Reading the interface between a minibinder and an acyl carrier protein

The target, an acyl carrier protein from Gammaproteobacteria: MAHTKQEILDHINGVLVDLFEIEEEKLVPEAKLYDDLDIDSIDTIDLLIELKKFVGRDIDADAFIDARTIGEVADVIHKM

The starting design, a 91-residue minibinder: SPADLMIVPKGTLQRLVKHLVKFLKENAKTEEQRAIIEKFERKSDRVVEFLEGHTNKEVVHLLVKVLSKDPAMRPLAPKIKNFIRKFLGLN

A model of the two together, with the target as the first chain:
């Protein structure tokens, strides 16, 4: 099932609140996962696994690891 | 190389991650590195799940990339790459 970019962003933000207890006020597309949200590369493995469940198919892991912001994560999924 | 293109079996990934954790602990120089390595260890099953379905070449690339994205771990990147390649029998 295809998702809009906004649906993808909403899901990413939900995972970030639920798994990483990040304040919703910080969750803007420009937020940098590492610098702004204290999410390191190992933490993003959990995010990838949860997003794979949402998308229902494999996500490009190489592109996902390169994503630095919430918006870039959403773009990796949306452009699939 | 033909070996580069073979999918890594799950059992091999499990052993790789276990031995890589031991290797990282033996080579860590800073408390920041040790904290990252400890987190990596705690997420071993998730790391294996992340790597499933990938070729030997891809596993080397993805593991080095994930571990080395944090600046504290970048000095270990060449050692990580060499360890993984030797473990997988790639050379």
């Amino acid at each position: 099932m295809a998702h809009t970019k906004q649906e993808i962003l909403d899901h990413i933000n939900g995972v970030l609140v639920d798994l990483f207890e990040i304040e919703e006020e910080k969750l803007v597309p420009e937020a940098k996962l590492y610098d702004d949200l204290d999410i390191d590369s190992i933490d993003t493995i959990d995010l990838l696994i949860e997003l794979k469940k949402f998308v229902g198919r494999d996500i490009d892991a190489d592109a996902f690891i390169d994503a630095r912001t919430i918006g870039e994560v959403a773009d990796v999924i949306h452009k699939m | 190389s033909p070996a580069d293109l073979m999918i890594v079996p799950k059992g091999t990934l499990q052993r790789l991650v276990k031995h890589l954790v031991k290797f990282l602990k033996e080579n860590a120089k800073t408390e920041e590195q040790r904290a990252i390595i400890e987190k990596f260890e705690r997420k071993s099953d998730r790391v294996v799940e992340f790597l499933e379905g990938h070729t030997n070449k891809e596993v080397v690339h993805l593991l080095v990339k994930v571990l080395s994205k944090d600046p504290a771990m970048r000095p270990l990147a060449p050692k990580i790459k060499n360890f993984i390649r030797k473990f997988l029998g790639l050379n």

The site mixes acidic target residues (D40, D43, D46, D62) with hydrophobic ones (I42, I45, L48, I49, I65), and the binder meets it mainly with helices 2 and 3. All structures and binding outcomes here come from computation, not measurement. Each variant makes one substitution in the binder and is compared with the baseline, the best design so far.

1. What does K65W do in helix 3? Prediction: affinity falls. The lysine forms salt bridges with target D62 and D66 and rests against I65. Tryptophan gives up the bridges and lies against target S41, T44, F64 and I65, a broader contact that apparently does not repay the loss. The starting design remains the baseline.

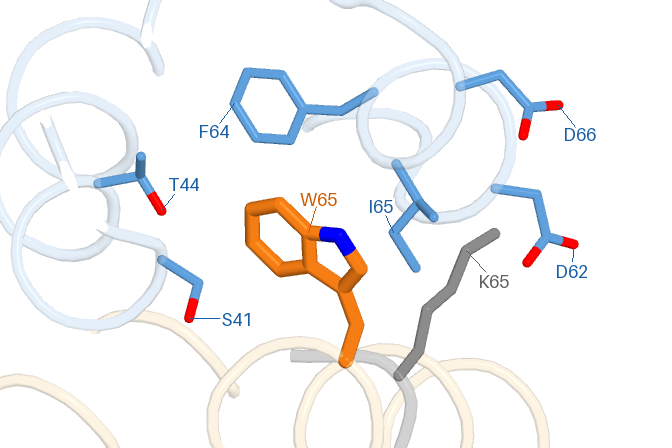
K65W beside target S41, T44, D62, F64, I65 and D66, with the old side chain gray, the new one orange and target residues blue. These views use one predicted model apiece and draw its polar contacts as dashes; the text counts only contacts that most of the models share.

2. How does K65F fare at the same position? Prediction: affinity rises. Phenylalanine also gives up the salt bridges, but it settles against target Y34 and I65 as the pose shifts. Since tryptophan does not help, the gain probably depends on how this smaller ring fits. K65F joins the baseline.

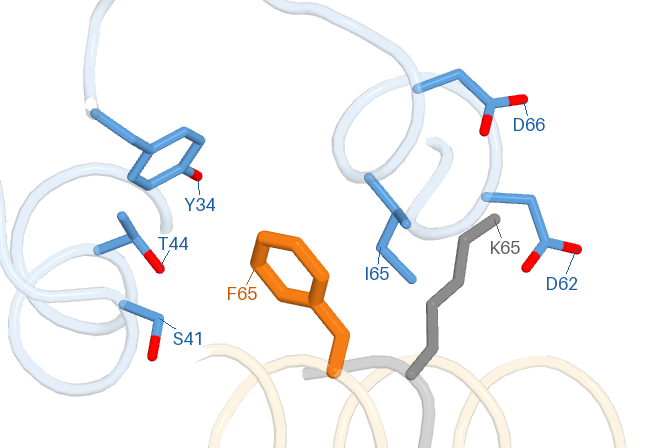
K65F with target Y34, D62, I65 and D66.

3. What follows from D70F, in the loop after helix 3? Prediction: the variant is a better binder. The aspartate has no steady contact in the baseline, whereas phenylalanine lies against target D40 and I42. The substitution plausibly both covers nonpolar surface and removes a negative charge from an acidic neighborhood. The baseline now carries K65F and D70F.

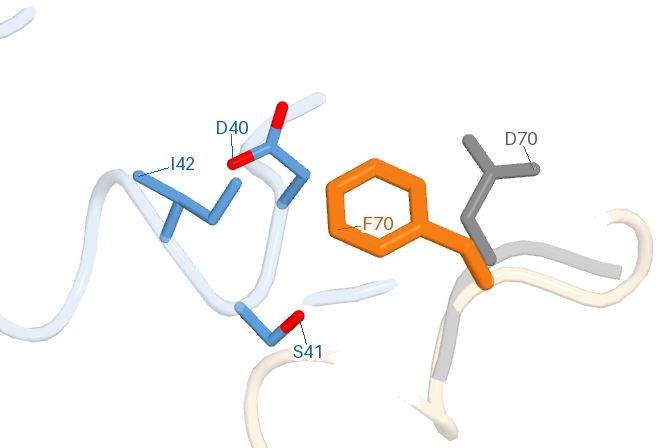
D70F with target D40, S41 and I42.

4. How does the interface respond to K39V in helix 2? Prediction: binding is diminished. Valine keeps the lysine's contact with target I42 but cannot form its salt bridges with D40 and D43. That charge pairing is the likely loss, and K39 stays.

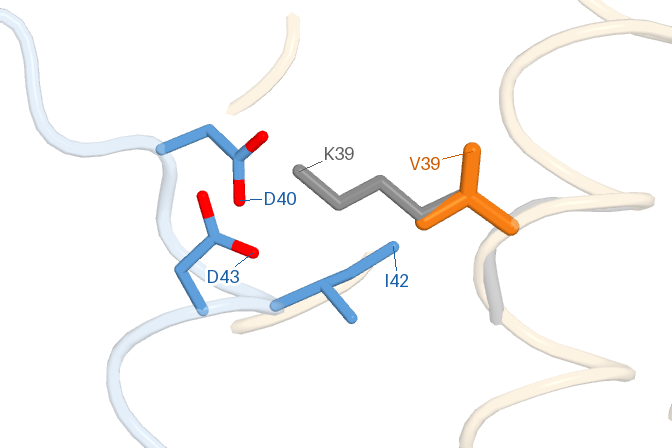
K39V with target D40, I42 and D43.

5. What is the effect of G53N, in the loop between helices 2 and 3? Prediction: affinity is about the same. Glycine and asparagine both only graze target D58, so the added amide finds little to do. The baseline is unchanged.

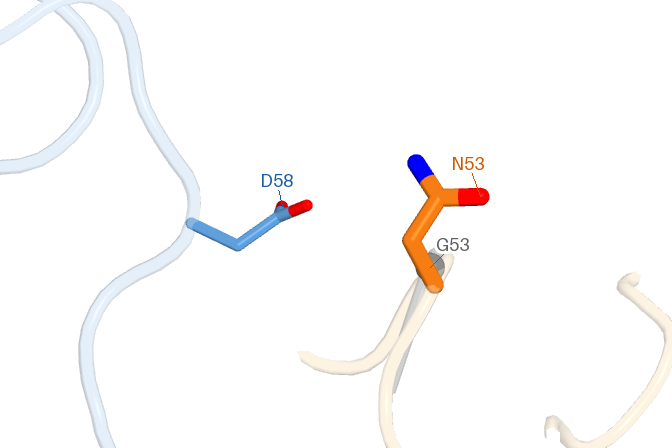
G53N with target D58.

6. What does E49Y bring to helix 2? Prediction: binding hardly changes. Tyrosine leans on target I49, as glutamate does. A backbone hydrogen bond to target K52 appears here while the one from binder E52 disappears, which may be an even trade. The substitution is not kept.

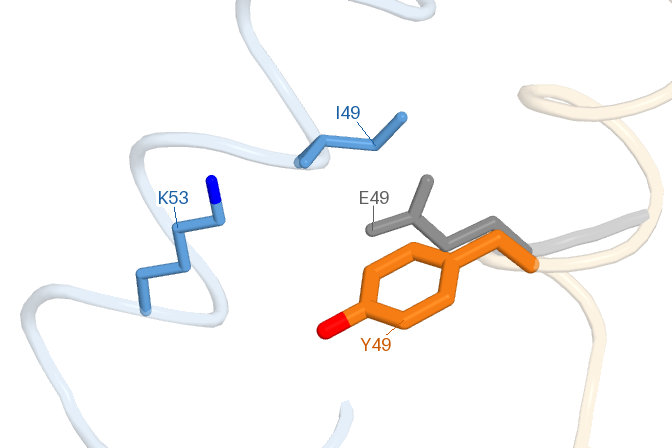
E49Y with target I49 and K53.

7. Where does L62Y, in helix 3, leave the design? Prediction: affinity stays roughly level. Leucine touches target I65, and tyrosine adds contact with I45 and L48 plus a hydrogen bond to T44. These extra contacts do not explain the flat result, and L62 stays.

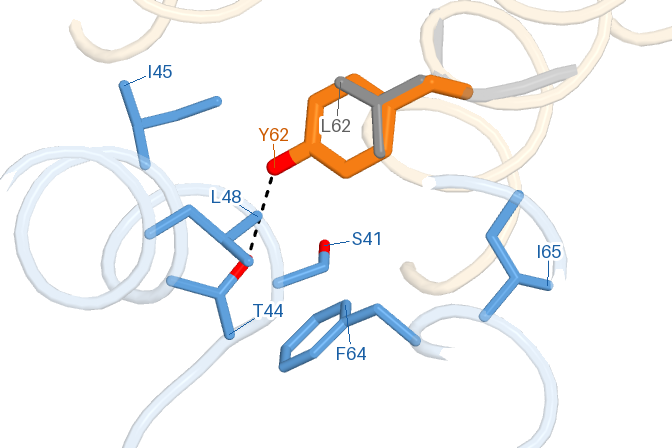
L62Y with target T44, I45, L48 and I65.

8. What comes of the loop substitution E52T? Prediction: the variant binds about as well as the baseline. The glutamate's backbone hydrogen bond to target K52 gives way to faint contact with K52 and D58, suggesting that this bond contributes little. E52 is retained.

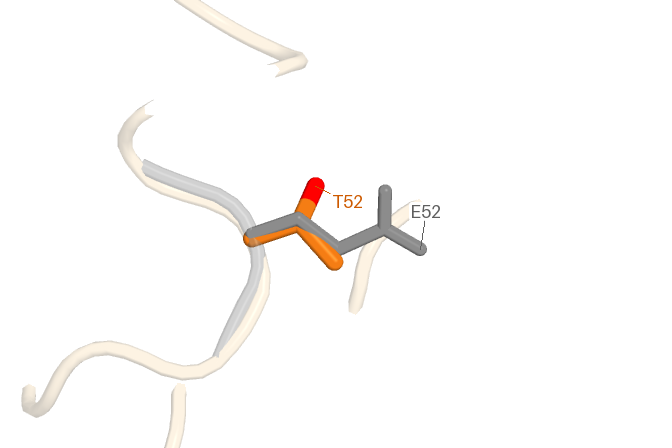
E52T, with no target residue near enough to be drawn.

9. How does H61N play out in helix 3? Prediction: there is little change in affinity. Histidine and asparagine each form a hydrogen bond with target D62, so either polar group seems able to do the job. The baseline keeps H61.

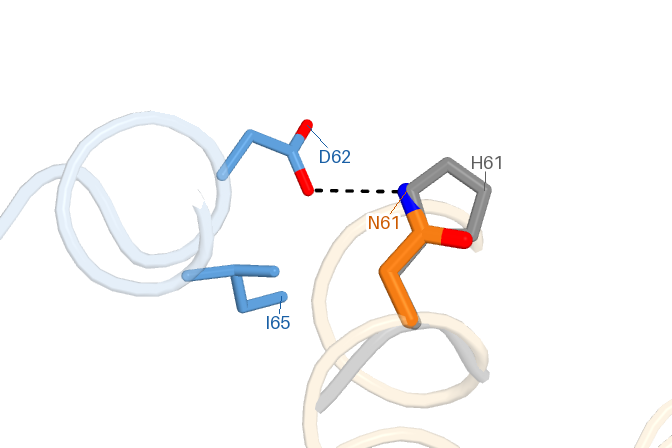
H61N with target D62 and I65.

10. And the same exchange in the preceding loop, H54N? Prediction: affinity falls sharply. Histidine rests on target D58 and forms a hydrogen bond with the backbone of I59, while the shorter asparagine merely brushes A61. Binder F50 also loses contact with target I59, so the histidine may anchor this edge of the interface. H54 stays.

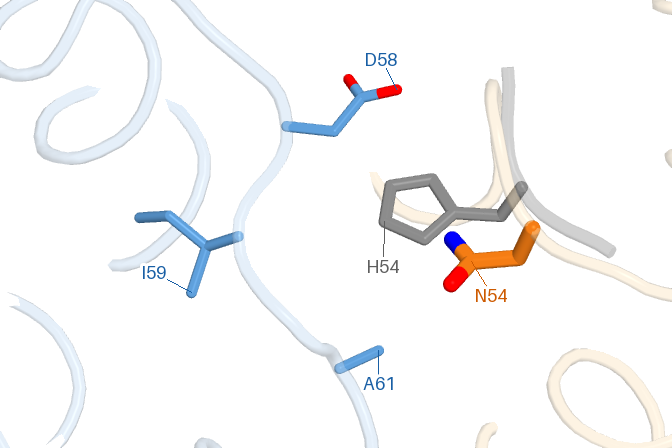
H54N with target D58, I59 and A61.

11. What happens with K39F in helix 2? Prediction: the variant is a poorer binder. Phenylalanine touches target I42 and D43, but the lysine's salt bridges with D40 and D43 are gone, and a new one from binder K43 to target D43 does not make up the difference. As with valine, nonpolar contact seems no substitute for the charge, so K39 remains.

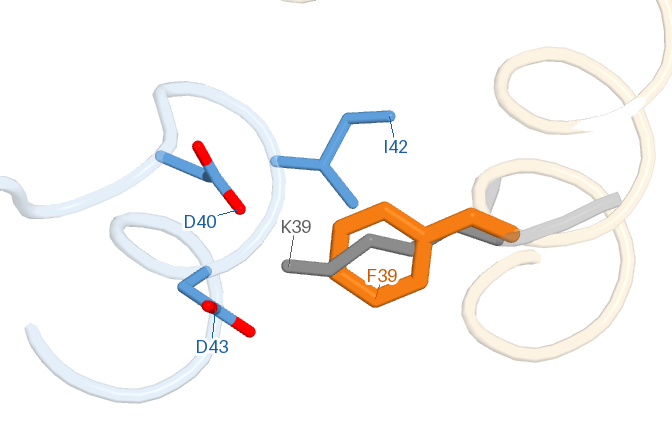
K39F with target D40, I42 and D43.

12. What is the result of F50W in helix 2? Prediction: affinity is reduced. Phenylalanine sits against target L48, I49 and I59. Tryptophan trades I59 for I45, A61 and I65, and the pose shifts, separating binder V47 from target I45 and binder H54 from target D58. The larger ring may displace its neighbors, and F50 is kept.

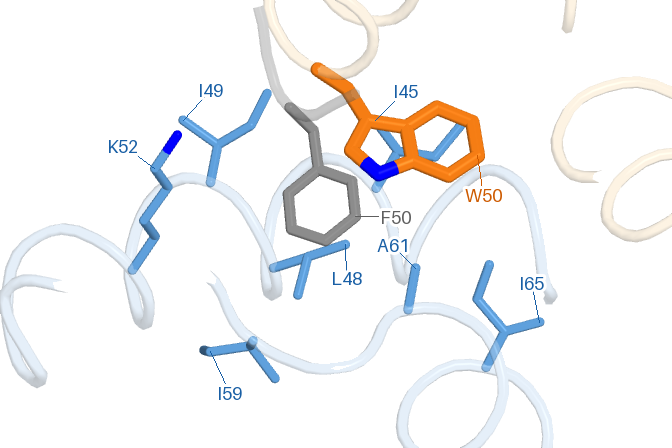
F50W with target I45, L48, I49, I59, A61 and I65.

13. How does the design take I36E in helix 2? Prediction: binding is greatly diminished. Isoleucine only skims target I42, yet the variant cannot be placed on the target with confidence. A negative charge near the acidic patch or a disturbance of the binder's own packing could be responsible, but there are no reliable contacts to decide. I36 stays.

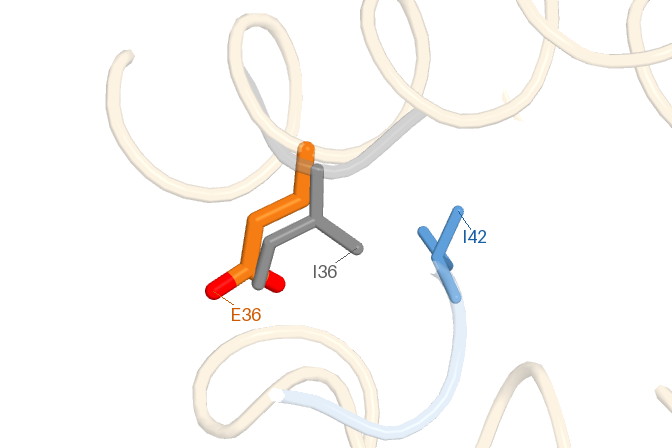
I36E laid onto the baseline's pose, with target I42.

14. What about F40D, one helical turn along? Prediction: affinity drops steeply. Phenylalanine has only slight contact with target I42, and the aspartate variant has no dependable binding pose. Losing so light a contact hardly explains the drop; the ring may support the binder's fold, or the acidic target may repel the new charge. F40 is retained.

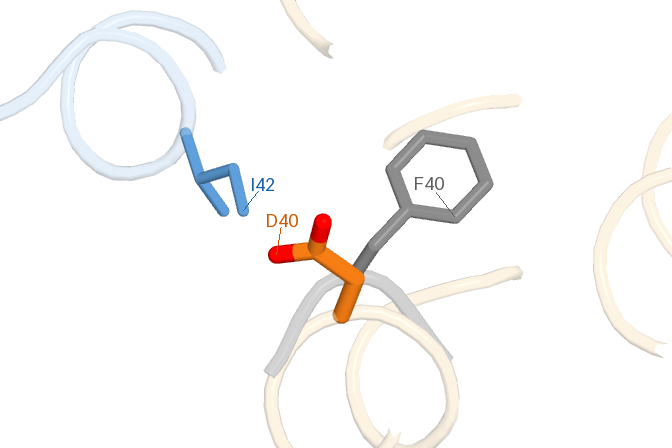
F40D laid onto the baseline's pose, with target I42.

15. What does E49S do in helix 2? Prediction: affinity is essentially unchanged. Serine lets go of target I49 and just grazes K52. With glutamate, tyrosine and serine performing alike, this position appears tolerant. The baseline stands.

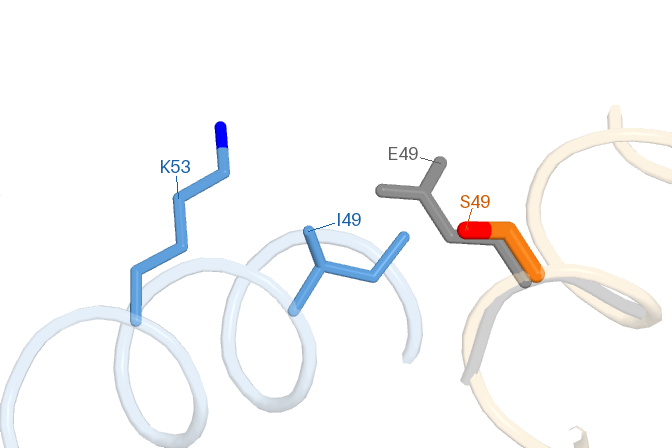
E49S with target I49 and K53.

16. How does I36K compare with the baseline? Prediction: it is a poorer binder. Where isoleucine skims target I42, lysine rests against it and forms a salt bridge with D40. These favorable-looking contacts do not account for the decline. Since both charges fare worse here, the binder may need a hydrophobic residue for its own packing, and I36 stays.

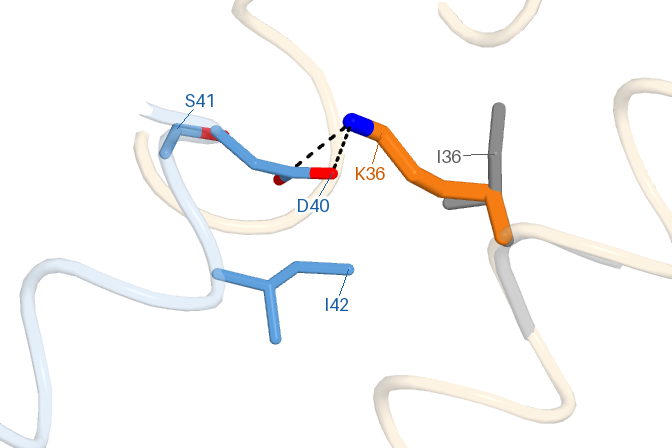
I36K with target D40, S41 and I42.

17. What follows from R46M in helix 2? Prediction: affinity is greatly reduced. Arginine forms a salt bridge with target D46 and lies along I49. Methionine touches I45, D46 and I49 but cannot pair charges, and binder F50 slips away from target I49 and I59. The bridge probably helps position the helix as well as attract the target, so R46 is kept.

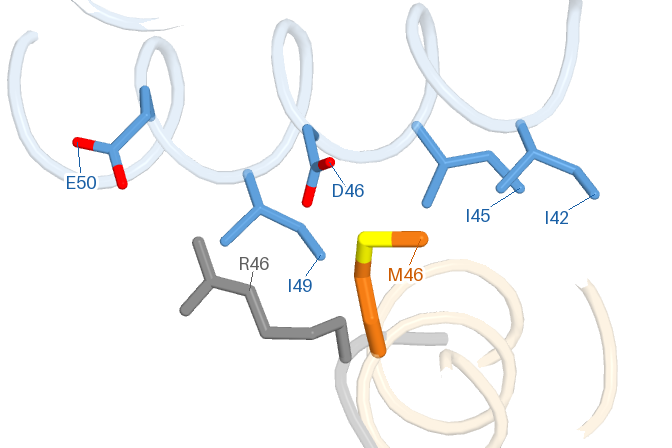
R46M with target I45, D46, I49 and E50.

18. How does K69E, at the end of helix 3, turn out? Prediction: affinity falls. Lysine rests against target Y34 and S41. Glutamate keeps S41 and gains a salt bridge with target R68, but loses Y34. That loss, or the extra negative charge facing an acidic protein, may outweigh the new bridge. K69 remains.

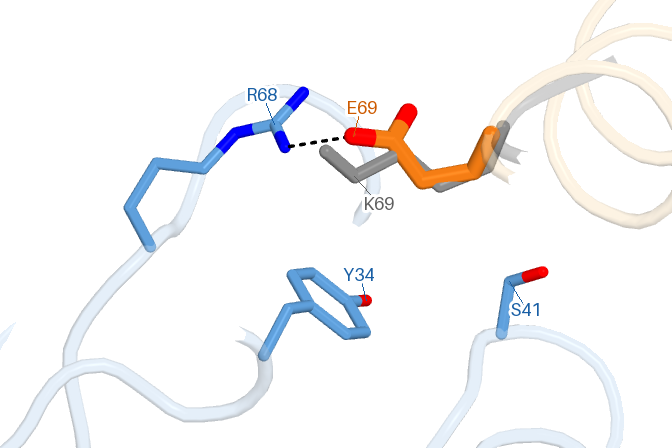
K69E with target Y34, S41 and R68.

19. What is the effect of F70V in the loop after helix 3? Prediction: the variant is a far poorer binder. The ring's contacts with target D40 and I42 vanish, and valine only brushes S41. Removing the original aspartate's charge is apparently not enough, and the side chain likely needs the size to reach I42. F70 stays.

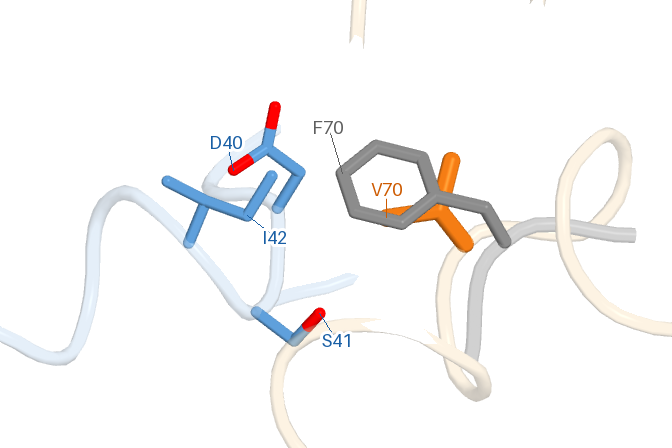
F70V with target D40, S41 and I42.

The best design overall carries K65F and D70F. Its predicted affinity is far higher than that of the starting design, and its interface is modelled with confidence.

Its sequence: SPADLMIVPKGTLQRLVKHLVKFLKENAKTEEQRAIIEKFERKSDRVVEFLEGHTNKEVVHLLVFVLSKFPAMRPLAPKIKNFIRKFLGLN

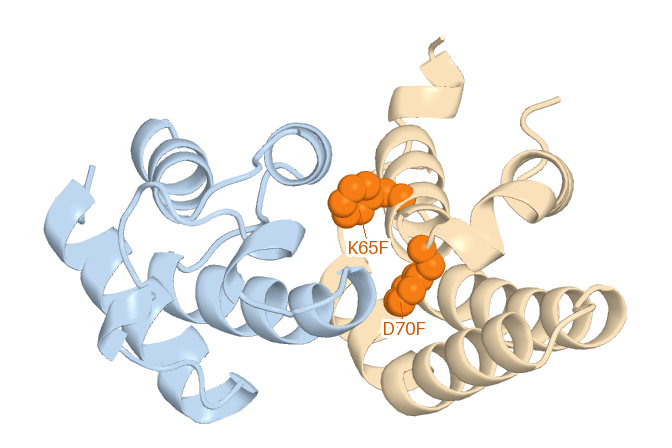
The final complex, with the target pale blue, the binder pale orange and the side chains that differ from the start as orange spheres.

The predictions favor a binder that pairs positive charges with the target's acids and fits rings against its nonpolar surface. For charge, they favor binder K39 facing target D40 and D43, and binder R46 facing target D46. For packing, they favor phenylalanine at binder position 50 against target L48, I49 and I59, at 65 against target Y34 and I65, and at 70 against target D40 and I42. Binder H54 is preferred beside target D58 and I59, as is binder K69 beside target Y34 and S41. Binder positions 49, 52, 53, 61 and 62 tolerate the substitutions tried, without a clear predicted gain.

The predictions argue against tryptophan at binder position 50 or 65, nonpolar replacements for K39 or R46, smaller side chains at 54 or 70, and acids at 40, 69 or 70. They also favor leaving binder I36 and F40 hydrophobic, even though these residues make little contact with the target.